Biochemist: The target is a ferritin-like domain-containing protein from Nitrospira: MQVLRAKLPASSDEHAIRRRSQAYFACLGRAETVAHHFGQIAQLDSAVCAIMWCMQHSAVGGNSMIGRLVERIRQDEARHVSISRQHAFALGLSRDDYSRLGELVRGGLTRMLENVADSFEDIGIDAGLLFARIKRGAL

The starting design is a 70-residue minibinder: MSLSPEELKEIIKELAKELSPSQAELVDELIDYIEEEFGDDGHAIYGAYAVVFIILIVLLARRQVRKRSS

Backbone model:
């Protein structure tokens, strides 16, 4: 059990981030089959790639250390998309199921990140454009 | 030069030291929850850690922007 910092209450934004993130990760942990599991991973990794691209092309990406980390994570996630998608289809996941998983995974991620939309705006990332990229996905 | 999930987790924990105490606790709680949900599933856990990294970076960057505005 973690040691609590009992004297510093969380803000209302932090409570919302906690609740939505926990709900999102719980949803991701409930794959019906191994094929669905890899489909979920591929869809999540694709969305992460889109986010990392936006961050790489923002003021955050201009910071040499953070910019290199963002680029590395994006490259890793791009490889993970390819691997996970191939496994899901090899295990028999239909294209329709893959698309439905995308709607769930991408929609859930968008809802979670809405809690930090202002933070994205503060660093020069148009949150509306970002969320549109996440929801569109790449098939 | 790919990162392992463990390396990404350690980067997140190191950067979280720059957050407020309540934000750092949020990050710790999310990491613990991810580990409970995904265990040793390396593909899934990397993606989940990456989402936490995104939250961390925007919170850190927002704090730095607000400091300059003050």
């Amino acid at each position: 059990m973690q040691v609590l910092r009992a004297k510093l209450p969380a803000s209302s934004d932090e409570h919302a981030i906690r609740r939505r993130s926990q709900a999102y990760f719980a949803c991701l942990g409930r794959a019906e089959t191994v094929a669905h599991h890899f489909g979920q991973i591929a869809q999540l990794d694709s969305a992460v790639c889109a986010i990392m691209w936006c961050m790489q092309h923002s003021a955050v990406g201009g910071n040499s250390m953070i910019g290199r980390l963002v680029e590395r994570i994006r490259q890793d996630e791009a490889r993970h998309v390819s691997i996970s998608r191939q496994h899901a289809f090899a295990l028999g996941l239909s294209r329709d199921d893959y698309s439905r998983l995308g709607e769930l995974v991408r929609g859930g991620l968008t809802r979670m990140l809405e809690n930090v939309a202002d933070s994205f705006e503060d660093i020069g990332i148009d949150a509306g454009l970002l969320f549109a990229r996440i929801k569109r996905g790449a098939l | 030069m790919s990162l392992s999930p463990e390396e990404l987790k350690e980067i997140i924990k190191e950067l979280a030291k720059e957050l407020s105490p309540s934000q750092a606790e949020l990050v710790d709680e999310l990491i613990d929850y991810i580990e409970e949900e995904f265990g040793d599933d390396g593909h899934a856990i990397y993606g989940a850690y990456a989402v936490v990294f995104i939250i961390l970076i925007v919170l850190l960057a927002r704090r730095q922007v607000r400091k300059r505005s003050s």

Where does it sit?

Structural biologist: Its third helix lies along a hydrophobic surface that includes target Phe25, Met52 and Phe120, with charged residues around the rim. All structures and binding effects here are computed, not measured. I'll spell out binder residues and use three-letter names for the target's.

Biochemist: The first trial changes phenylalanine 38 to asparagine, aspartate 41 to glutamate and isoleucine 54 to valine. The originals touch, respectively, target Phe25 and Leu28, His37, and a pocket around Met52. Does this cost binding?

Structural biologist: Yes, predicted binding falls sharply. The pose shifts, positions 38 and 41 lose steady contact, and valine gains Leu113 but misses Ile51 and Met52. Reduced hydrophobic packing probably contributes.

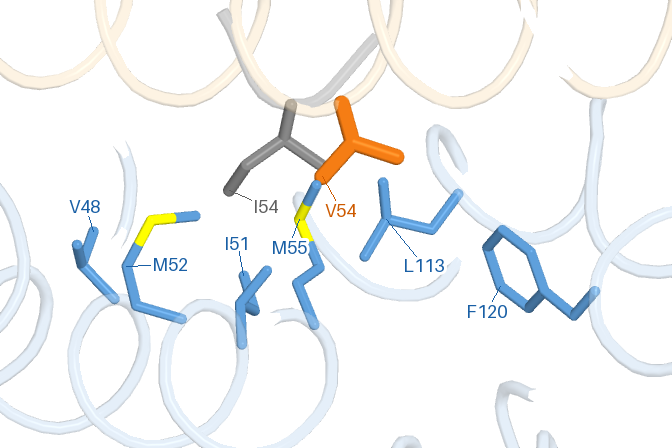
Isoleucine 54 to valine near target Ile51, Met52 and Met55, with the old side chain gray, the new orange and target residues blue. Throughout, dashed lines are the polar contacts of just the one model drawn; the text goes by what most predictions agree on, which may be fewer bonds.

Biochemist: Next come leucine 3 to isoleucine, tyrosine 33 to glutamine, tyrosine 46 to methionine and arginine 62 to glutamine. Their target partners include Arg72, Phe25, Asp76 and Asp122, respectively. Which direction does affinity move?

Structural biologist: Far downward in the prediction, with no reliable binding pose. Removing two rings and a salt bridge may be responsible.

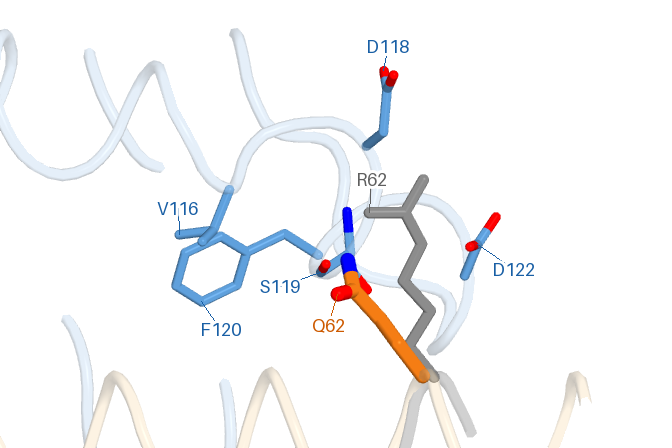
Arginine 62 to glutamine, laid onto the parent's pose, near target Ser119 and Asp122.

Biochemist: Take leucine 3 to alanine, serine 20 to glutamate, alanine 24 to glutamine and tyrosine 46 to tryptophan. Positions 3 and 46 hydrogen-bond to target Asp76; the others hardly engage. Better or worse?

Structural biologist: Much worse, as modelled. The binder's placement becomes uncertain, so contacts cannot tell us why.

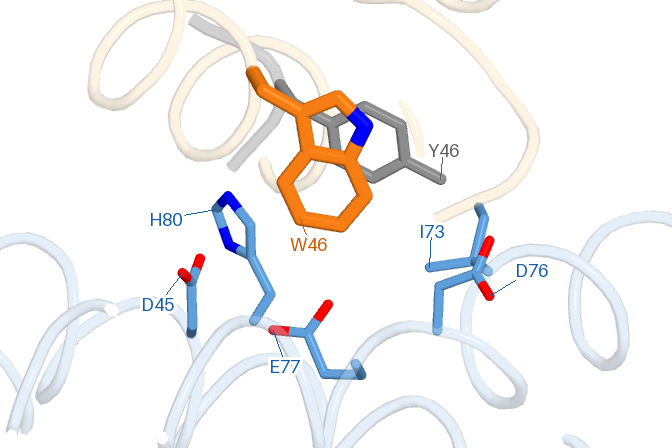
Tyrosine 46 to tryptophan near target Asp76, Glu77 and His80.

Biochemist: What about leucine 8 to phenylalanine, glutamate 25 to aspartate and alanine 44 to valine? Leucine meets target Ile73, alanine meets Ile41, and glutamate has no steady partner. Is there a cost?

Structural biologist: Yes, a large predicted one. No dependable pose emerges, and the culprit is unclear.

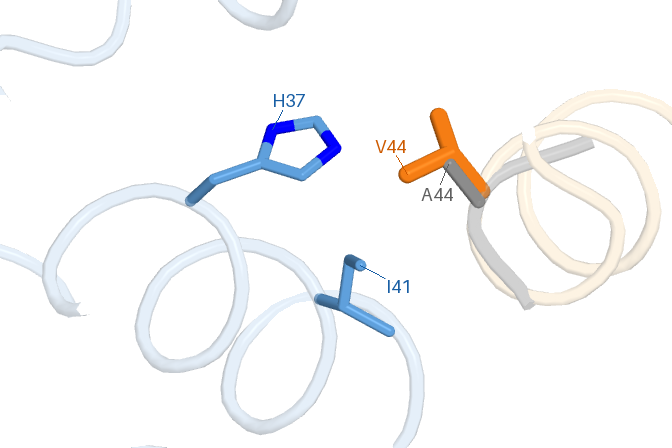
Alanine 44 to valine near target His37 and Ile41.

Biochemist: Now glutamate 37 to tryptophan, tyrosine 46 to valine and alanine 61 to glutamate. Glutamate grazes target Gly29, tyrosine lies against Asp76, Glu77 and His80, and alanine meets Ile123. Where does affinity go?

Structural biologist: Steeply downward, by the calculation. Tryptophan rests on Gly29 and the new glutamate on Ile123, but valine scarcely reaches tyrosine's partners, a plausible source of the loss.

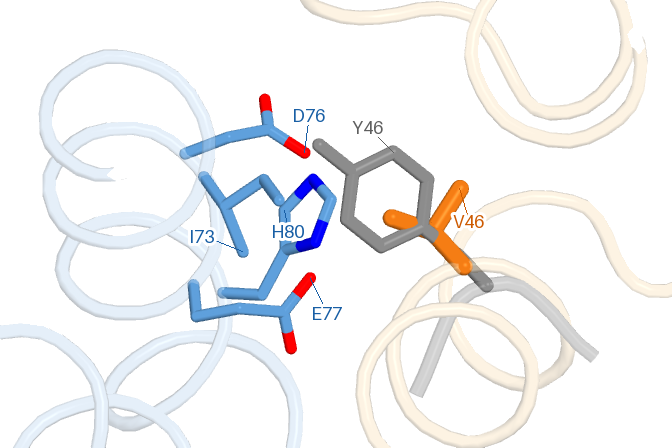
Tyrosine 46 to valine near target Asp76, Glu77 and His80.

Biochemist: Consider serine 2 to glutamate, tyrosine 33 to phenylalanine and valine 65 to isoleucine. Serine brushes target Arg79, tyrosine covers Gln22 and Phe25, and valine skims Asp122. Would binding be worse or better?

Structural biologist: Better, as predicted, so this becomes the parent for further substitutions. Glutamate forms a salt bridge with Arg79 and a hydrogen bond with His80, despite nearby Asp76. Phenylalanine adds Ala26, while isoleucine stays peripheral. The polar contacts may help, but no substitution is tested alone.

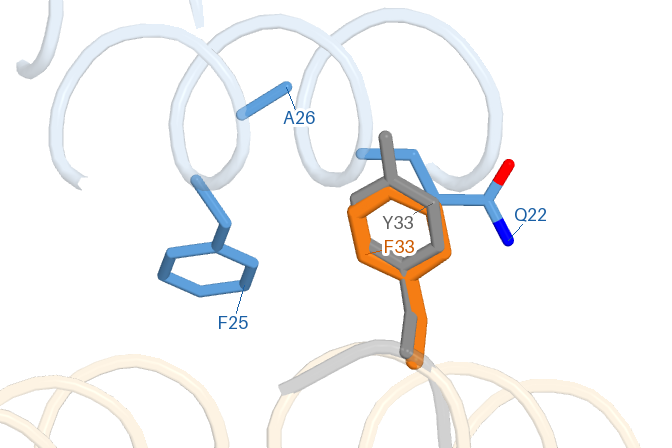
Tyrosine 33 to phenylalanine near target Gln22, Phe25 and Ala26.

Biochemist: Next are glutamate 37 to leucine, histidine 43 to glutamine, tyrosine 46 to tryptophan and phenylalanine 53 to tyrosine. Their respective target partners include Ala26, Phe38, Asp76 and Met52. Do we lose binding?

Structural biologist: Yes, the modelled loss is large. Leucine adds Phe25, glutamine moves to Ile41, and tyrosine 53 hydrogen-bonds to Ile66's backbone. However, tryptophan lacks the Asp76 hydrogen bond and the binder's first helix loses packing, which may outweigh those additions.

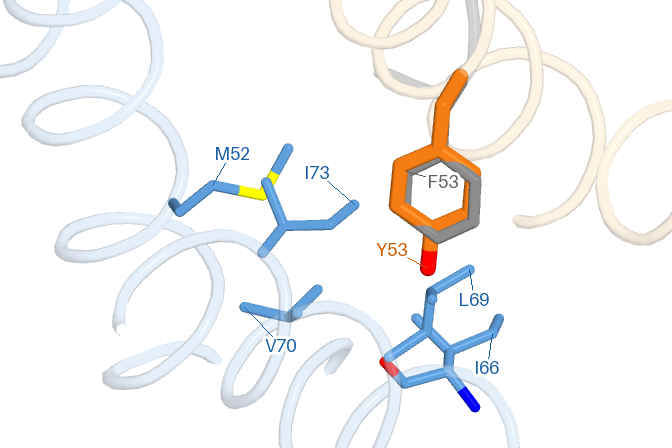
Phenylalanine 53 to tyrosine near target Met52, Ile66 and Val70.

Biochemist: Then glutamate 29 to serine, alanine 44 to leucine, phenylalanine 53 to tyrosine and isoleucine 65 to methionine. These sit by target Arg18, Ile41, Val70 and Asp122, respectively. Which way does affinity move?

Structural biologist: Downward, in the prediction. Leucine adds Leu28 and His37, and methionine meets Asp122. But serine reduces the Arg18 salt bridge to a hydrogen bond, and tyrosine loses Leu69 and Val70, perhaps because its hydroxyl suits that nonpolar patch poorly.

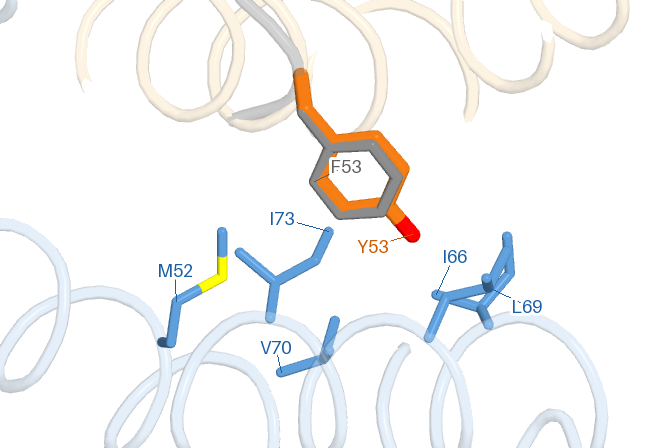
Phenylalanine 53 to tyrosine near target Leu69, Val70 and Ile73.

Biochemist: Suppose we change phenylalanine 33 to tyrosine, phenylalanine 38 to tyrosine, alanine 48 to threonine and isoleucine 65 to valine. The first three surround target Phe25; the last grazes Asp122. Better or worse?

Structural biologist: Far worse by prediction, without a trustworthy pose. Positions 33 and 65 merely regain their starting residues, so I suspect the added hydroxyls and bulk at 38 and 48.

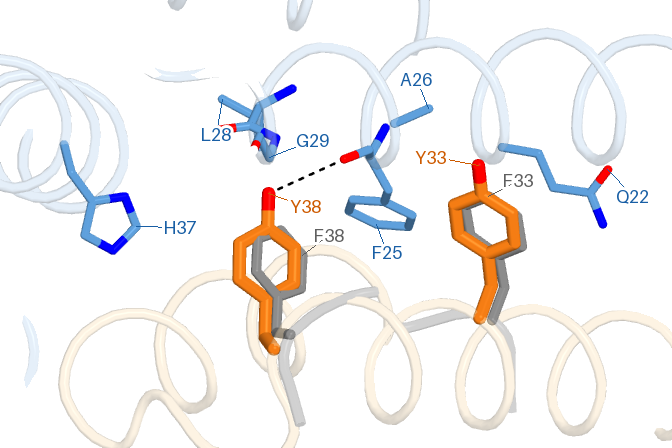
Phenylalanines 33 and 38 to tyrosine near target Phe25 and Leu28.

Biochemist: How about phenylalanine 38 to histidine, alanine 48 to serine and alanine 50 to serine? The first two contact target Phe25; the third lightly touches Val48 and Glu77. Does that cost anything?

Structural biologist: Yes, computed binding weakens. Histidine hydrogen-bonds to Phe25's backbone, serine 48 keeps its contact, and serine 50 bonds to Glu77. Those bonds may not repay the lost phenylalanine packing against Phe25.

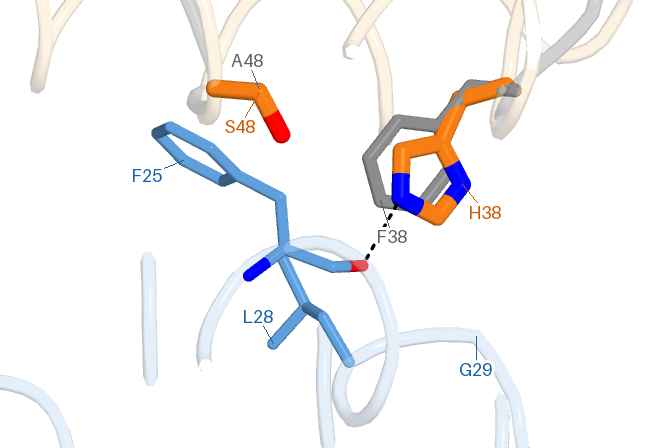
Phenylalanine 38 to histidine and alanine 48 to serine near target Phe25 and Leu28.

Biochemist: Now phenylalanine 33 to histidine, isoleucine 34 to tryptophan, alanine 44 to histidine and isoleucine 57 to tyrosine. The first two touch target Phe25, alanine meets Ile41, and isoleucine 57 lies by Val60. Where does affinity head?

Structural biologist: Sharply downward, as modelled. Tryptophan adds Leu28, histidine 44 adds His37, and tyrosine trades Val60 for Val70 and Ile123. Yet position 33 loses Ala26 and phenylalanine 38 leaves Phe25, suggesting that bulky rings displace their neighbours.

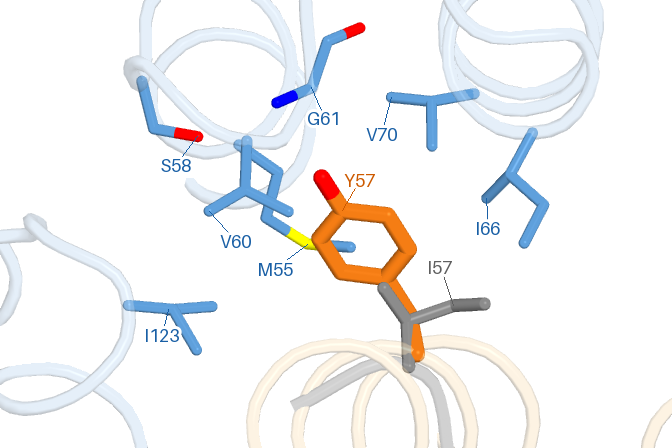
Isoleucine 57 to tyrosine near target Met55, Val60 and Ile123.

Biochemist: Take methionine 1 to arginine, alanine 50 to glutamate and isoleucine 65 to arginine. Methionine's backbone bonds to target Arg72; the others skim Glu77 and Asp122. Would binding improve or worsen?

Structural biologist: It's expected to worsen. The backbone bond survives and arginine 65 pairs with Asp122, but glutamate lands beside Asp45 and Glu77, where repulsion is likely.

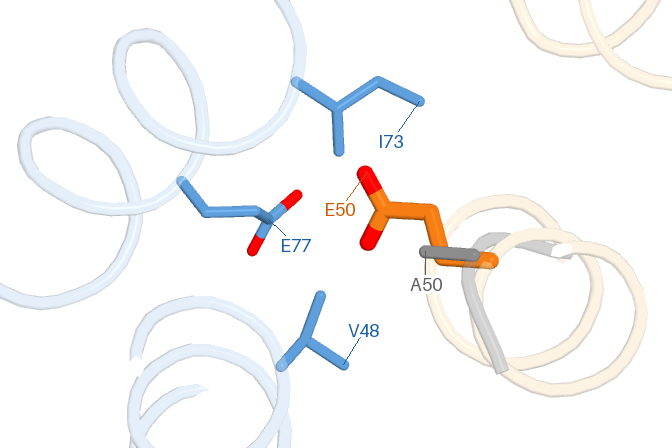
Alanine 50 to glutamate near target Val48, Ile73 and Glu77.

Biochemist: Next, glutamate 2 to tyrosine, phenylalanine 38 to asparagine, isoleucine 55 to phenylalanine and isoleucine 65 to tryptophan. They adjoin target Arg79, Phe25, Ile17 and Asp122, respectively. Is binding lost?

Structural biologist: Yes, heavily, in the prediction. Phenylalanine 55 gains Met112, Leu113 and Val116, but asparagine and tryptophan make only glancing contact. Losing the Arg79 salt bridge and the packing at 38 probably matters more.

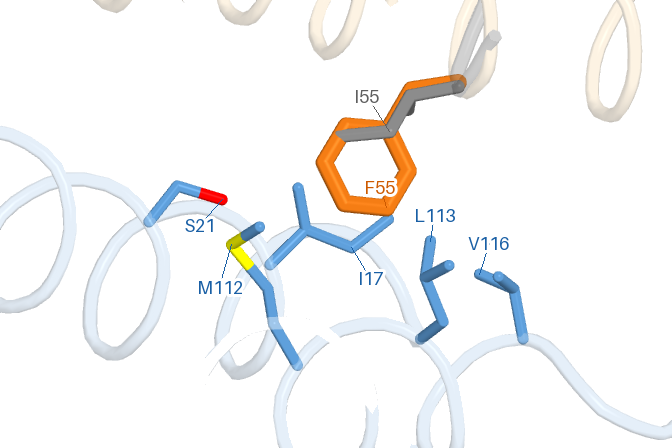
Isoleucine 55 to phenylalanine near target Ile17, Met112 and Val116.

Biochemist: Consider isoleucine 11 to leucine, leucine 15 to proline, isoleucine 55 to serine and isoleucine 57 to leucine. They rest on target Leu69, Ile66, Ile17 and Met55, respectively. Which direction does affinity take?

Structural biologist: Predicted affinity drops steeply, and the pose is unresolved. Proline could break the binder's first helix, while serine removes hydrophobic surface.

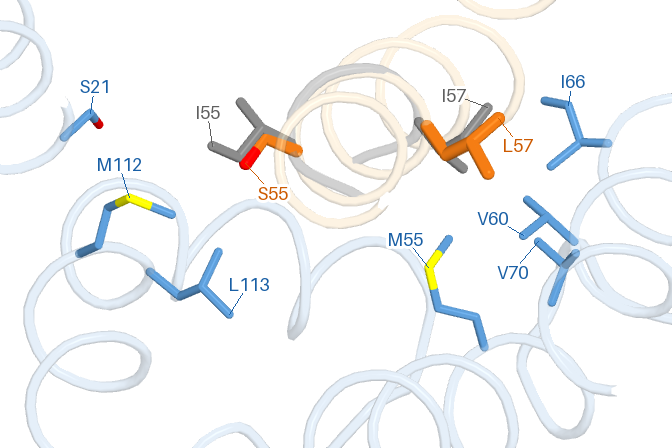
Isoleucine 57 to leucine and isoleucine 55 to serine near target Met55, Ile66 and Met112.

Biochemist: What of leucine 8 to tryptophan, glutamine 23 to leucine and leucine 26 to phenylalanine? Their respective target contacts include Ile73, Glu14 and Ile17. Worse or better?

Structural biologist: Much worse, by calculation, with no convincing placement. The larger rings may not fit, though no contacts are available to confirm that.

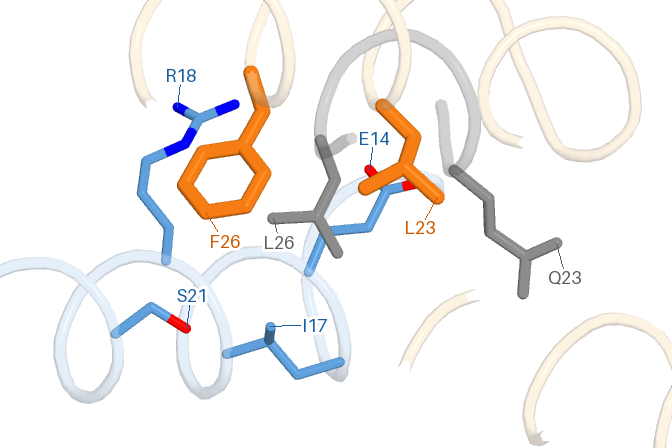
Leucine 26 to phenylalanine and glutamine 23 to leucine near target Glu14, Ile17 and Arg18.

Biochemist: Then glutamate 2 to arginine, histidine 43 to phenylalanine and tyrosine 46 to phenylalanine. They engage target Arg79, Phe38 and Asp76, respectively. Any cost to binding?

Structural biologist: Yes, a large one is predicted. Phenylalanine 43 moves to His80 and Ile83, arginine faces the similarly charged Arg79, and position 46 keeps its packing without the hydrogen bond. Either polar change could contribute.

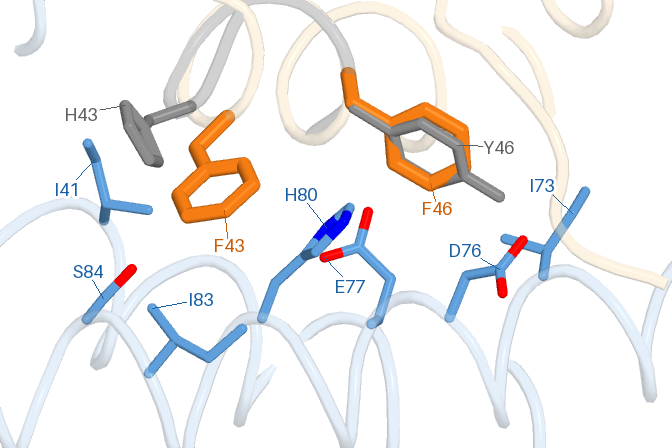
Tyrosine 46 and histidine 43 to phenylalanine near target Asp76, His80 and Ile83.

Biochemist: Now glutamate 29 to leucine, alanine 44 to methionine, glycine 47 to serine and alanine 50 to serine. Glutamate pairs with target Arg18, alanine 44 touches Ile41, and the others graze Val48 and Glu77. Which way does affinity move?

Structural biologist: Upward, as modelled, and these substitutions are kept. Leucine lies against Arg18, methionine spans Leu28, His37 and Ile41, and serines 47 and 50 hydrogen-bond to Asp45 and Glu77. Small neutral donors plausibly suit those acids, although serine 50 also appears in a weaker variant, so credit belongs to the combination.

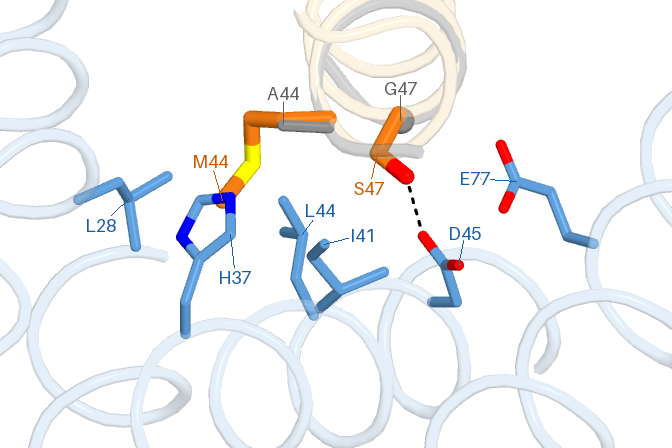
Alanine 44 to methionine and glycine 47 to serine near target Leu28, Ile41 and Asp45.

Biochemist: Which design is best overall?

Structural biologist: That one, with a confidently modelled interface and far better predicted binding than the start: MELSPEELKEIIKELAKELSPSQAELVDLLIDFIEEEFGDDGHMIYSAYSVVFIILIVLLARRQIRKRSS

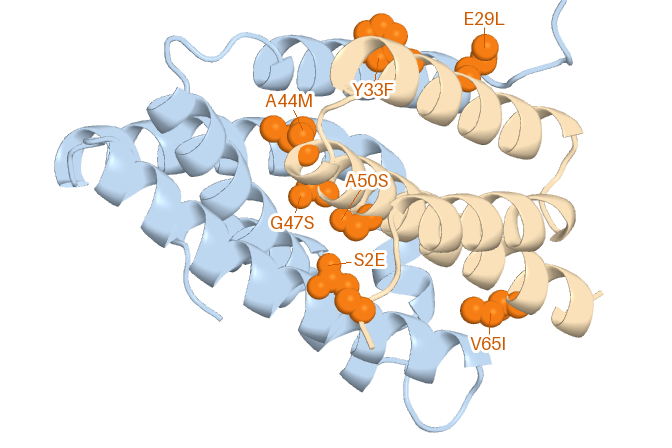
The final complex, with the target pale blue, the binder pale orange and side chains that differ from the start as orange spheres.

Biochemist: What does this target want from a binder?

Structural biologist: Since the substitutions come in groups, individual preferences are inferences. The predictions favor a hydrophobic core: phenylalanines 33 and 38 around target Phe25, flexible methionine 44 against Ile41, and phenylalanine 53 with isoleucines 54 and 57 around Met52 and Met55.

They also favor matched polar partners: glutamate 2 for Arg79, tyrosine 46 for Asp76, serines 47 and 50 for Asp45 and Glu77, and arginine 62 for Asp122.

They argue against replacing phenylalanine 38 or tyrosine 46, adding a hydroxyl at 53, placing an acid at 50 or a positive charge at 2, and introducing helical prolines or several bulky rings at once.